The target is the ParB/Sulfiredoxin domain-containing protein from Longispora fulva.

Target sequence: MMSEVFMLGPFLYPIAAALRVIEESEREPQPVSVYRAAVNAGILTLAGAWVEPPPGNVDRERAMEVDLTKPIIVMQLDRATMVIADGRHRLVKACVLGVRELPGYLLTAEEAESIKCLIAVEEG

Starting minibinder: MPKKLKFLFPIKDEDGSYFAMPATARRADDGTYRAEAEVDDEPVTVTLYRRDDKFIGTVEAPNGAESNFEVAAPAPSAQ

Folding the sequences together gives this model.
């Protein structure tokens, strides 16, 4: 059965595992800047313009159907690297509507490492 | 020499999200691992080889299109 993952280079981060970390810690979402998250996700440039070529009109139309109250998931992979593991469509919708903040969960580097998959195993 | 490679095959959907599908490749005489899989009802072939702590995979679609991916693996240990 296929399951949703966030992919970065050779590493996979299962979204279900991120959700379990969030649930087990009983943490509350916190406000996340839409601009900063959209830049980190590659949706906007630093100047606030849409990245070219744009992700496509299809992404923006589909994005308008999502629920902005559902928190996004942010992972701090190391001191310099923060990524948006889930919520790209919510960020696109927020940018279109001019919404400045979204609810989000922040996973620490240690938490992100704990869910990271190493997933090719030689047998025989 | 290992005869099989079990791996998670990353599949990108039309929205740009990734899904992982378990797959098994078998080792060919040239040392690469080869698998056949199905993506959106299309057959694809997958060829993988190890580079350090990862495998490099090439996906060939029936129309001849090729793409690449990487999957992390445990480093070969000194055992």
């Amino acid at each position: 059965m296929m399951s949703e993952v966030f992919m970065l280079g050779p590493f996979l981060y299962p979204i279900a595992a991120a959700l379990r970390v969030i649930e087990e810690s009983e943490r509350e979402p916190q406000p996340v800047s839409v601009y900063r998250a959209a830049v980190n996700a590659g949706i906007l440039t630093l100047a606030g313009a849409w990245v070219e070529p744009p992700p496509g009109n299809v992404d923006r139309e589909r994005a308008m159907e999502v629920d902005l109250t559902k928190p996004i998931i942010v992972m701090q992979l190391d001191r310099a690297t923060m990524v948006i593991a889930d919520g790209r469509h919510r960020l696109v919708k927020a940018c279109v509507l001019g919404v400045r903040e979204l609810p989000g969960y922040l996973l620490t580097a240690e938490e992100a490492e704990s869910i990271k998959c190493l997933i090719a195993v030689e047998e025989g | 020499m290992p005869k099989k490679l079990k791996f998670l095959f990353p599949i990108k959907d039309e929205d740009g999200s990734y899904f992982a599908m378990p797959a098994t490749a078998r080792r060919a005489d040239d040392g690469t691992y080869r698998a056949e899989a199905e993506v959106d009802d299309e057959p694809v072939t997958v060829t993988l080889y190890r580079r350090d702590d990862k495998f490099i995979g090439t996906v060939e679609a029936p129309n001849g299109a090729e793409s690449n991916f990487e999957v992390a693996a445990p480093a070969p240990s000194a055992q």

All structures and binding outcomes here are computed predictions, so experiments might show something different.

## Step 1: K4R, Y18N, V44L

After the binder mutations K4R, Y18N and V44L, the modelled interface was plausibly more stable. Positions 4 and 18 kept their backbone hydrogen bonds to target E123 and V5, respectively, while position 44 made no steady contact. N18 packed against target V5 as well as M7, which may have helped, although no mutation was tested alone. This variant became the working design.

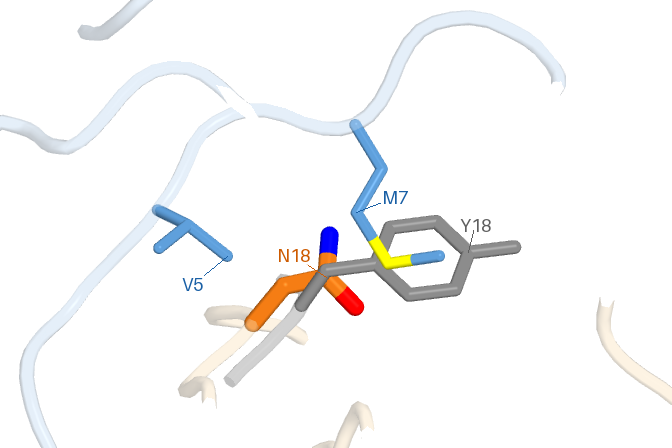
Y18N beside target V5 and M7, with the old side chain gray, the new one orange and target residues blue. In every panel, a dashed line is a polar contact in that particular model; some don't hold up in repeat predictions, and the text doesn't count them.

## Step 2: K6Y, K12N, E14Q

With K6Y, K12N and E14Q, the binder was predicted to hold the target far less firmly, and could not be placed reliably. K6 had lain against target E123, and E14 had grazed target R62, so removing these complementary charges may have hurt. The working design stayed unchanged.

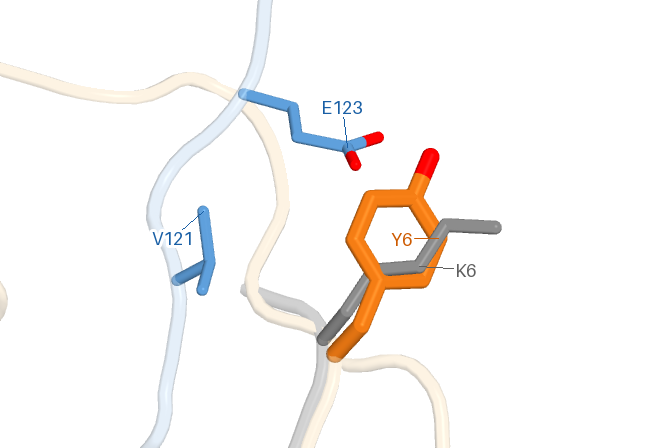
K6Y, overlaid on the earlier pose, near target V121 and E123.

## Step 3: I11Q, R50A, P74H

The I11Q, R50A, P74H variant looked like a much worse binder in the predictions and was dropped. Its placement was uncertain, but alanine could not replace R50's salt bridge to target E122. I11Q also made a hydrophobic contact with target M2 polar, while P74 had only brushed target A120.

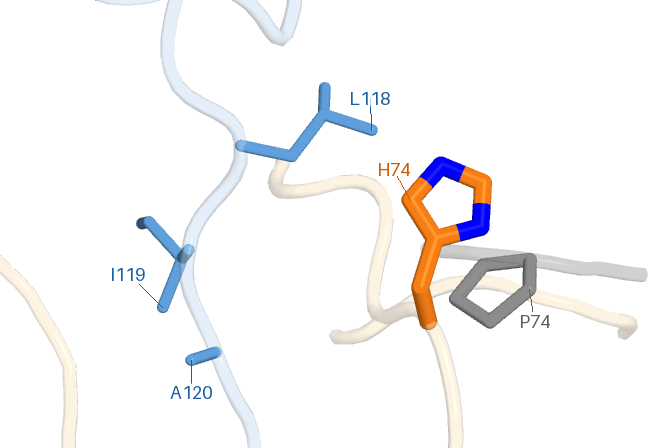
P74H beside target L118, I119 and A120.

## Step 4: A20H, F55A, A72M

The A20H, F55A, A72M variant was expected to bind far less avidly and was discarded, with no dependable complex to inspect. Binder A20 had sat against target V5, and A72 against target P10 and F11. Larger residues may have crowded both sites, while F55A removed a ring that had covered target A120 and E122.

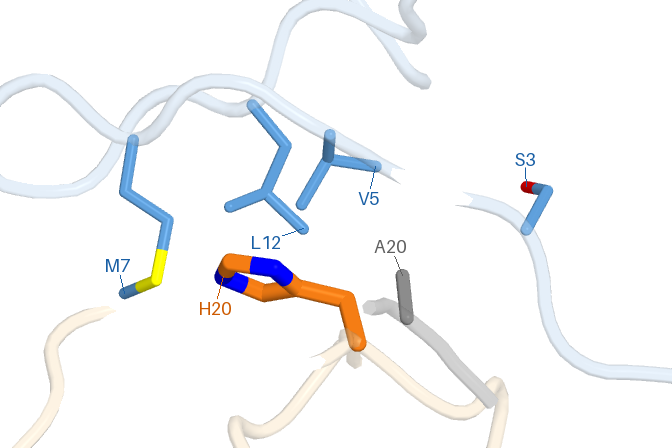
A20H, overlaid on the earlier pose, near target S3, V5, M7 and L12.

## Step 5: N18H, F19Y, A20M

Predicted affinity fell sharply following N18H, F19Y and A20M, so none was kept. These positions had run alongside target residues 2–7, forming backbone hydrogen bonds with S3 and V5. The new arrangement was unresolved, but added bulk may have hindered that strand pairing.

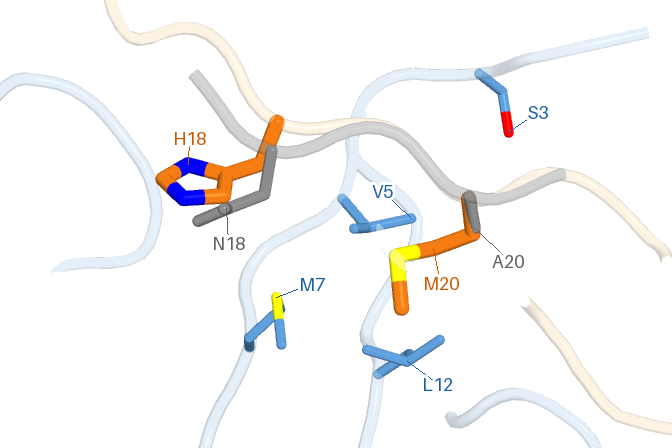
A20M and N18H, overlaid on the earlier pose, near target S3, V5, M7 and L12.

## Step 6: L8F, F19D

Introducing L8F and F19D gave much looser predicted binding, and the variant was rejected. L8 had touched target L12 and C117, while F19 had lain across target M2, S3 and E4. Aspartate there would sacrifice aromatic packing and might repel target E4, though no trustworthy structure emerged to check this.

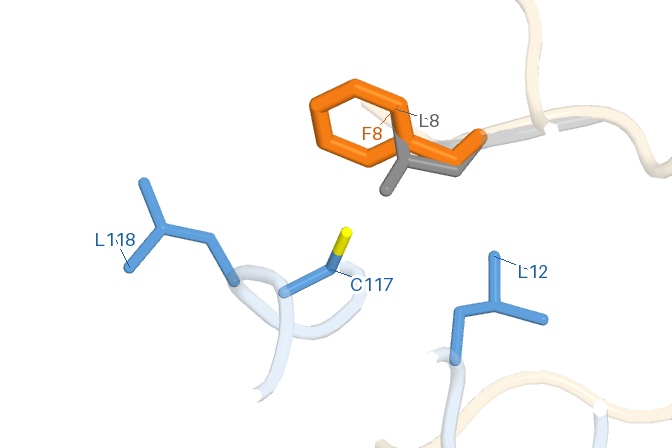
L8F, overlaid on the earlier pose, near target L12, C117 and L118.

## Step 7: K3R, E70D, A73R

After K3R, E70D and A73R, the computed interface was plausibly far less stable, and the working design stood. K3 had bonded to target E123 through its backbone, which arginine could also do. Shortening E70 against target P10 or enlarging A73 near target A120 seemed likelier causes, but the geometry was uncertain.

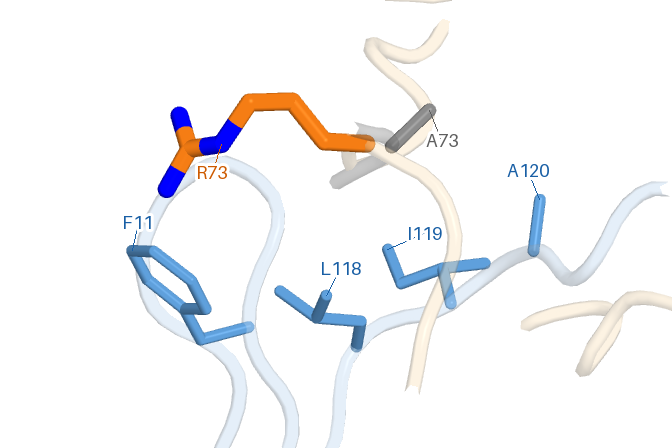
A73R beside target F11, L118, I119 and A120.

## Step 8: K6P, A72P

With K6P and A72P, the binder was expected to grip much less firmly, and the pair was set aside. K6 had formed backbone hydrogen bonds with target V121, and A72 with target P10 and A120. Proline lacks an amide hydrogen and may have interrupted this pairing, although no clear binding mode emerged.

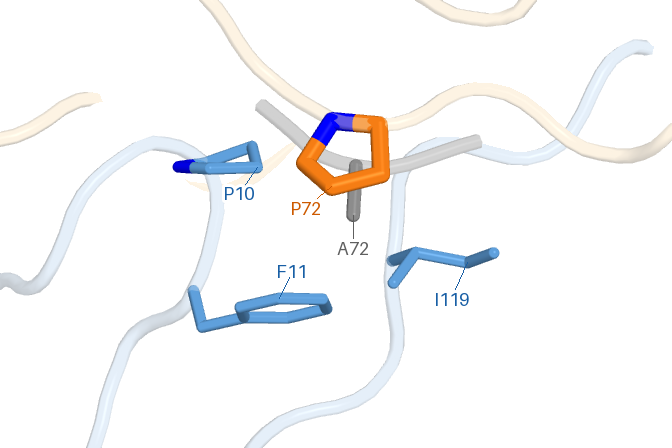
A72P, overlaid on the earlier pose, near target P10, F11 and I119.

## Step 9: E14L, V71W

The E14L, V71W variant looked like a worse binder when modelled and was not retained. Its position was unsettled. Tryptophan may have been too large where V71 had met target A120, and leucine removed a negative charge near target R62.

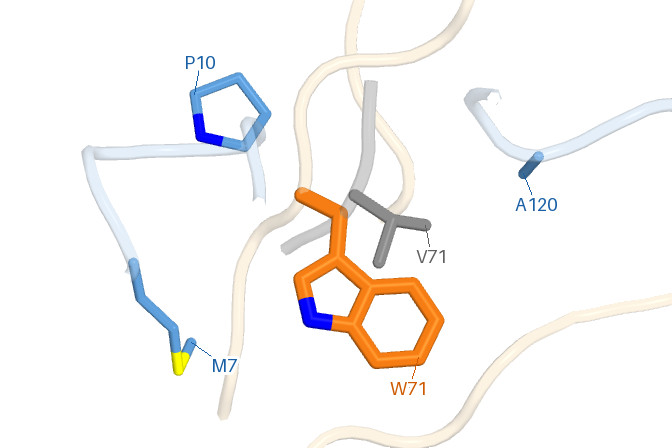
V71W, overlaid on the earlier pose, near target M7, P10 and A120.

## Step 10: N18G, A72M, A73F

The N18G, A72M, A73F variant was predicted to bind far less avidly, lacked a convincing placement and was abandoned. Glycine removed the side chain that had met target V5 and M7, and may have loosened the binder strand. A second loss involving A72M again suggested crowding near target P10 and F11.

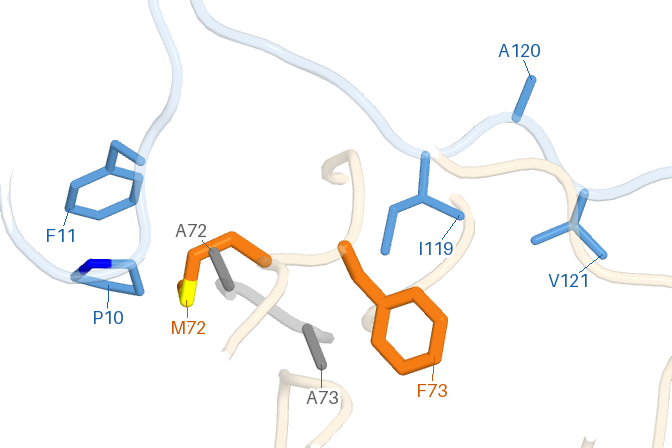
A72M and A73F beside target P10, F11, I119, A120 and V121.

## Step 11: K3V, R4K, F7L

Computed affinity decreased steeply following K3V, R4K and F7L, leaving the working design in place. Positions 3 and 4 had made backbone bonds to target E123, and F7 had rested on target A120. Losing a positive charge or the aromatic ring might have mattered, but the complex was too uncertain to tell.

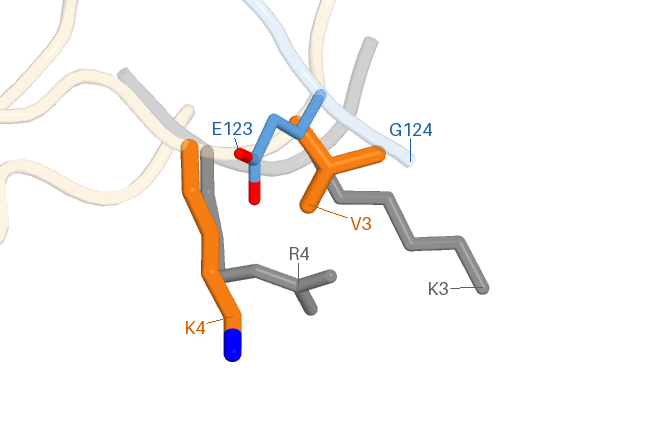
R4K and K3V, overlaid on the earlier pose, near target E123 and G124.

## Step 12: K12Q, P74G

Introducing K12Q and P74G gave tighter predicted binding. Where P74 had only skimmed target A120, G74 formed a backbone hydrogen bond with it, plausibly because glycine offers flexibility and an amide hydrogen. Q12 also gained a faint contact with target N57, so either mutation could have contributed. Both entered the working design.

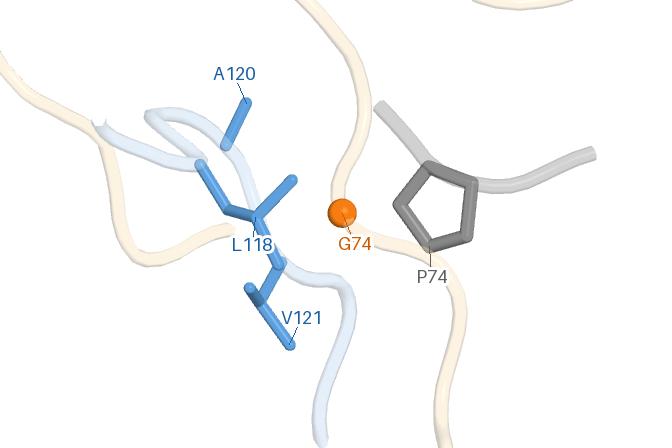
P74G near target L118, A120 and V121, with the old binder overlaid on the new pose.

## Step 13: K6H, L8F, M21V

After K6H, L8F and M21V, the modelled interface was plausibly far more stable, and all three were carried forward. H6 kept the backbone bond to target V121 and added a hydrogen bond to target E123. F8 packed on target L118, giving up leucine's contacts with target L12, C117 and I119, including a backbone bond. Position 21 still touched target M2, while N18 stopped packing on target V5.

The histidine bond and aromatic packing may have outweighed those losses. L8F's presence here also pointed to F19D as the likelier problem in step 6.

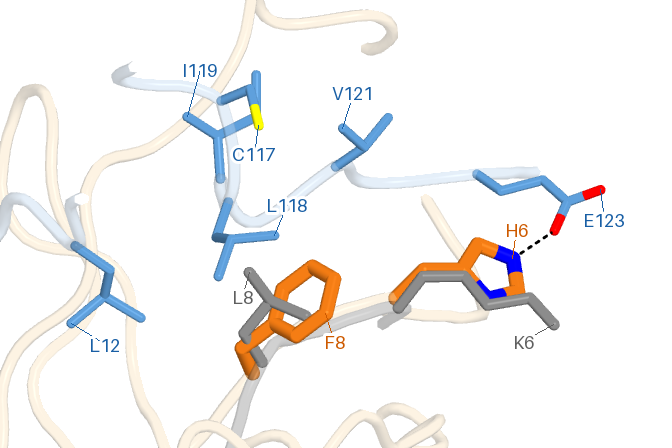
K6H and L8F beside target L12, C117, L118, I119, V121 and E123.

## Step 14: S17N, R51V, V71I

With S17N, R51V and V71I, the binder's predicted hold was much weaker, and the variant was dropped. Position 17 still grazed target E4, position 71 still met target I119, and position 51 had no steady contact. Binder K54 lost its packing on target P10, but the contacts hardly explained so large a decline.

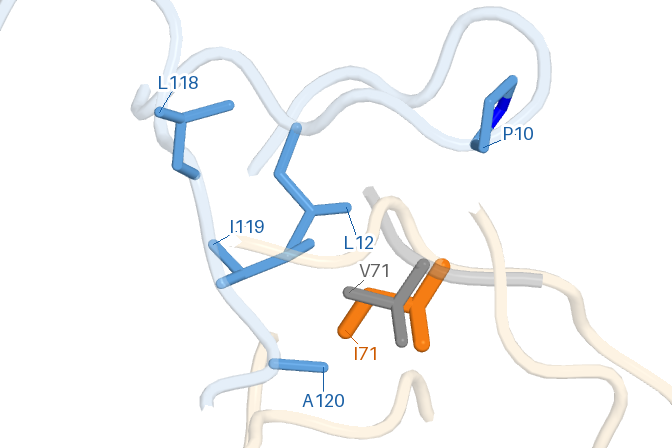
V71I beside target P10, L12, L118, I119 and A120.

## Step 15: E14D, V71I, A72P

The E14D, V71I, A72P variant looked neither better nor worse in the predictions and was not adopted. P72 lost alanine's backbone bonds to target P10 and A120 and packed on target G9, P10 and I119. Binder F8 shifted from target L118 to L12 and C117, gaining a backbone bond to target I119 that may have compensated. D14 lightly touched target R62, and I71 stayed against target I119.

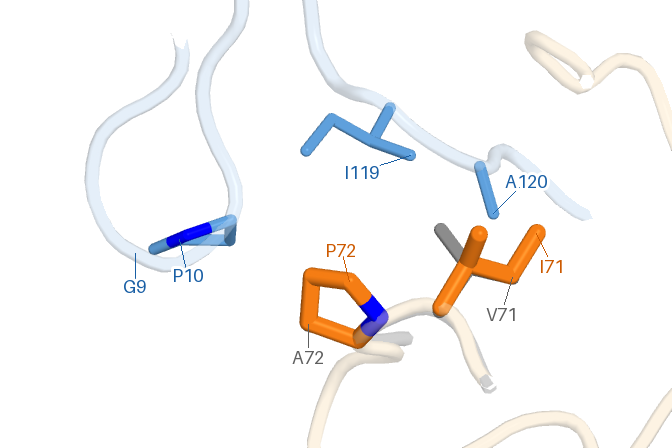
A72P and V71I near target G9, P10, I119 and A120, with the old binder overlaid on the new pose.

## Step 16: T45S, A72P

The T45S, A72P variant was expected to bind less avidly than the working design, which was retained. Proline again cost position 72 its backbone bonds, and F8 again gained one to target I119. Position 45 had no steady contact, while binder P22 lost target M1. These contacts did not clearly explain the difference from step 15.

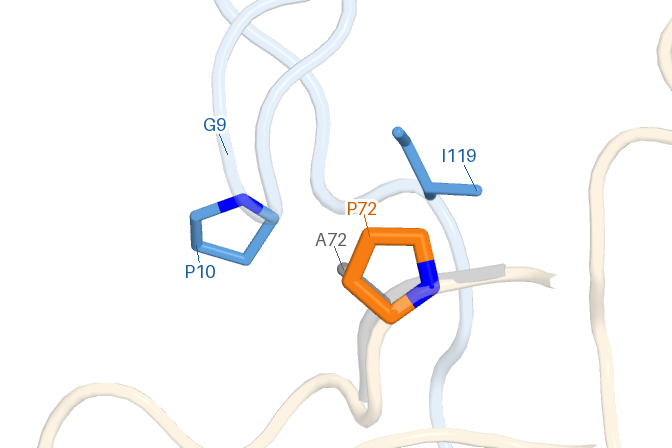
A72P near target G9, P10 and I119, with the old binder overlaid on the new pose.

## Step 17: S17N, A65R, P76R

Predicted affinity dropped greatly following S17N, A65R and P76R, and none was kept. N17 gained only a glancing contact with target R88, as did R76 with target E122, while R65 found no steady partner. F8 traded target L118 for I119, and binder P22 and K54 lost target M1 and P10, respectively. S17N had now accompanied two large declines, making it an unproven suspect.

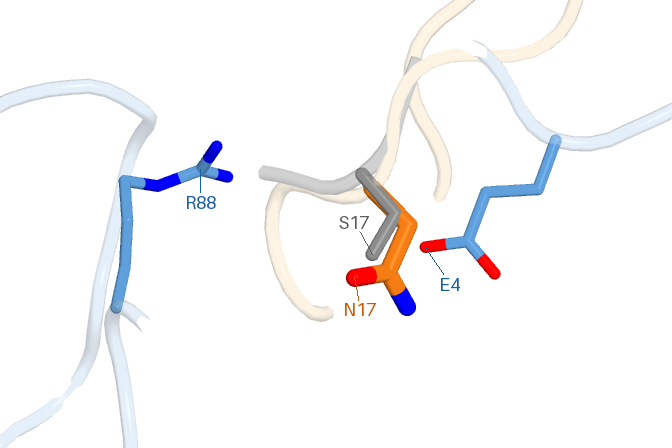
S17N beside target E4 and R88.

## Step 18: K3R, P22I, A72E

Introducing K3R, P22I and A72E gave far looser computed binding and no reliable complex, so the variant was rejected. K3 had bonded to target E123, and P22 had touched target M1. Glutamate at 72 may have fitted poorly, bringing charge and bulk against nonpolar target P10 and F11.

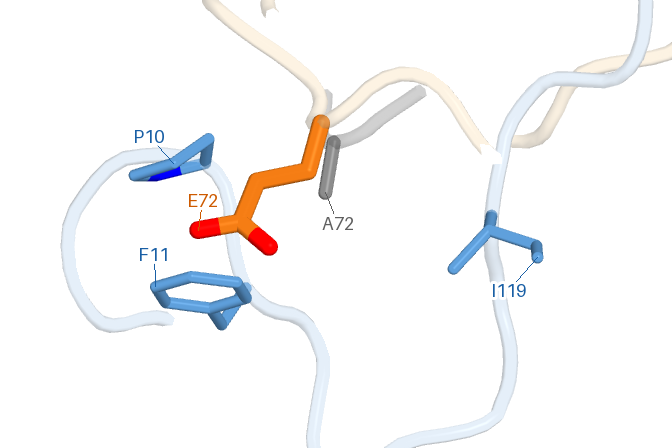
A72E, overlaid on the earlier pose, near target P10, F11 and I119.

## The resulting design

The best design came from step 13 and was predicted to bind far better than the start. It carried K4R, K6H, L8F, K12Q, Y18N, M21V, V44L and P74G.

Final sequence: MPKRLHFFFPIQDEDGSNFAVPATARRADDGTYRAEAEVDDEPLTVTLYRRDDKFIGTVEAPNGAESNFEVAAGAPSAQ

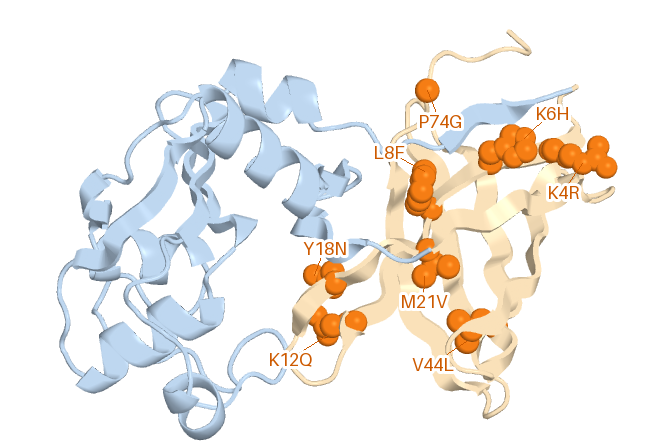
The final complex, with the target pale blue, the binder pale orange and side chains differing from the start as orange spheres.

The predictions favored backbone pairing with two target segments: binder positions 3, 4 and 6 with target V121 and E123, and positions 18 and 20 with target V5 and S3. Small A72 and G74 added backbone bonds to target A120. Around these, the favored side chains were aromatic at 7, 8, 19 and 55, hydrophobic at 11 and 21 against target M2, and modestly sized at 71. Target charges were met by binder H6 at E123, by binder Y33 and R50 at E122, and by binder D15 at R62.

The predictions disfavored variants with bulk at 20, 72 or 73, tryptophan at 71, acids at 19 or 72, proline or tyrosine at 6, asparagine at 17, or alanine at 50 or 55. Because mutations always came in groups, each of these preferences remains an inference.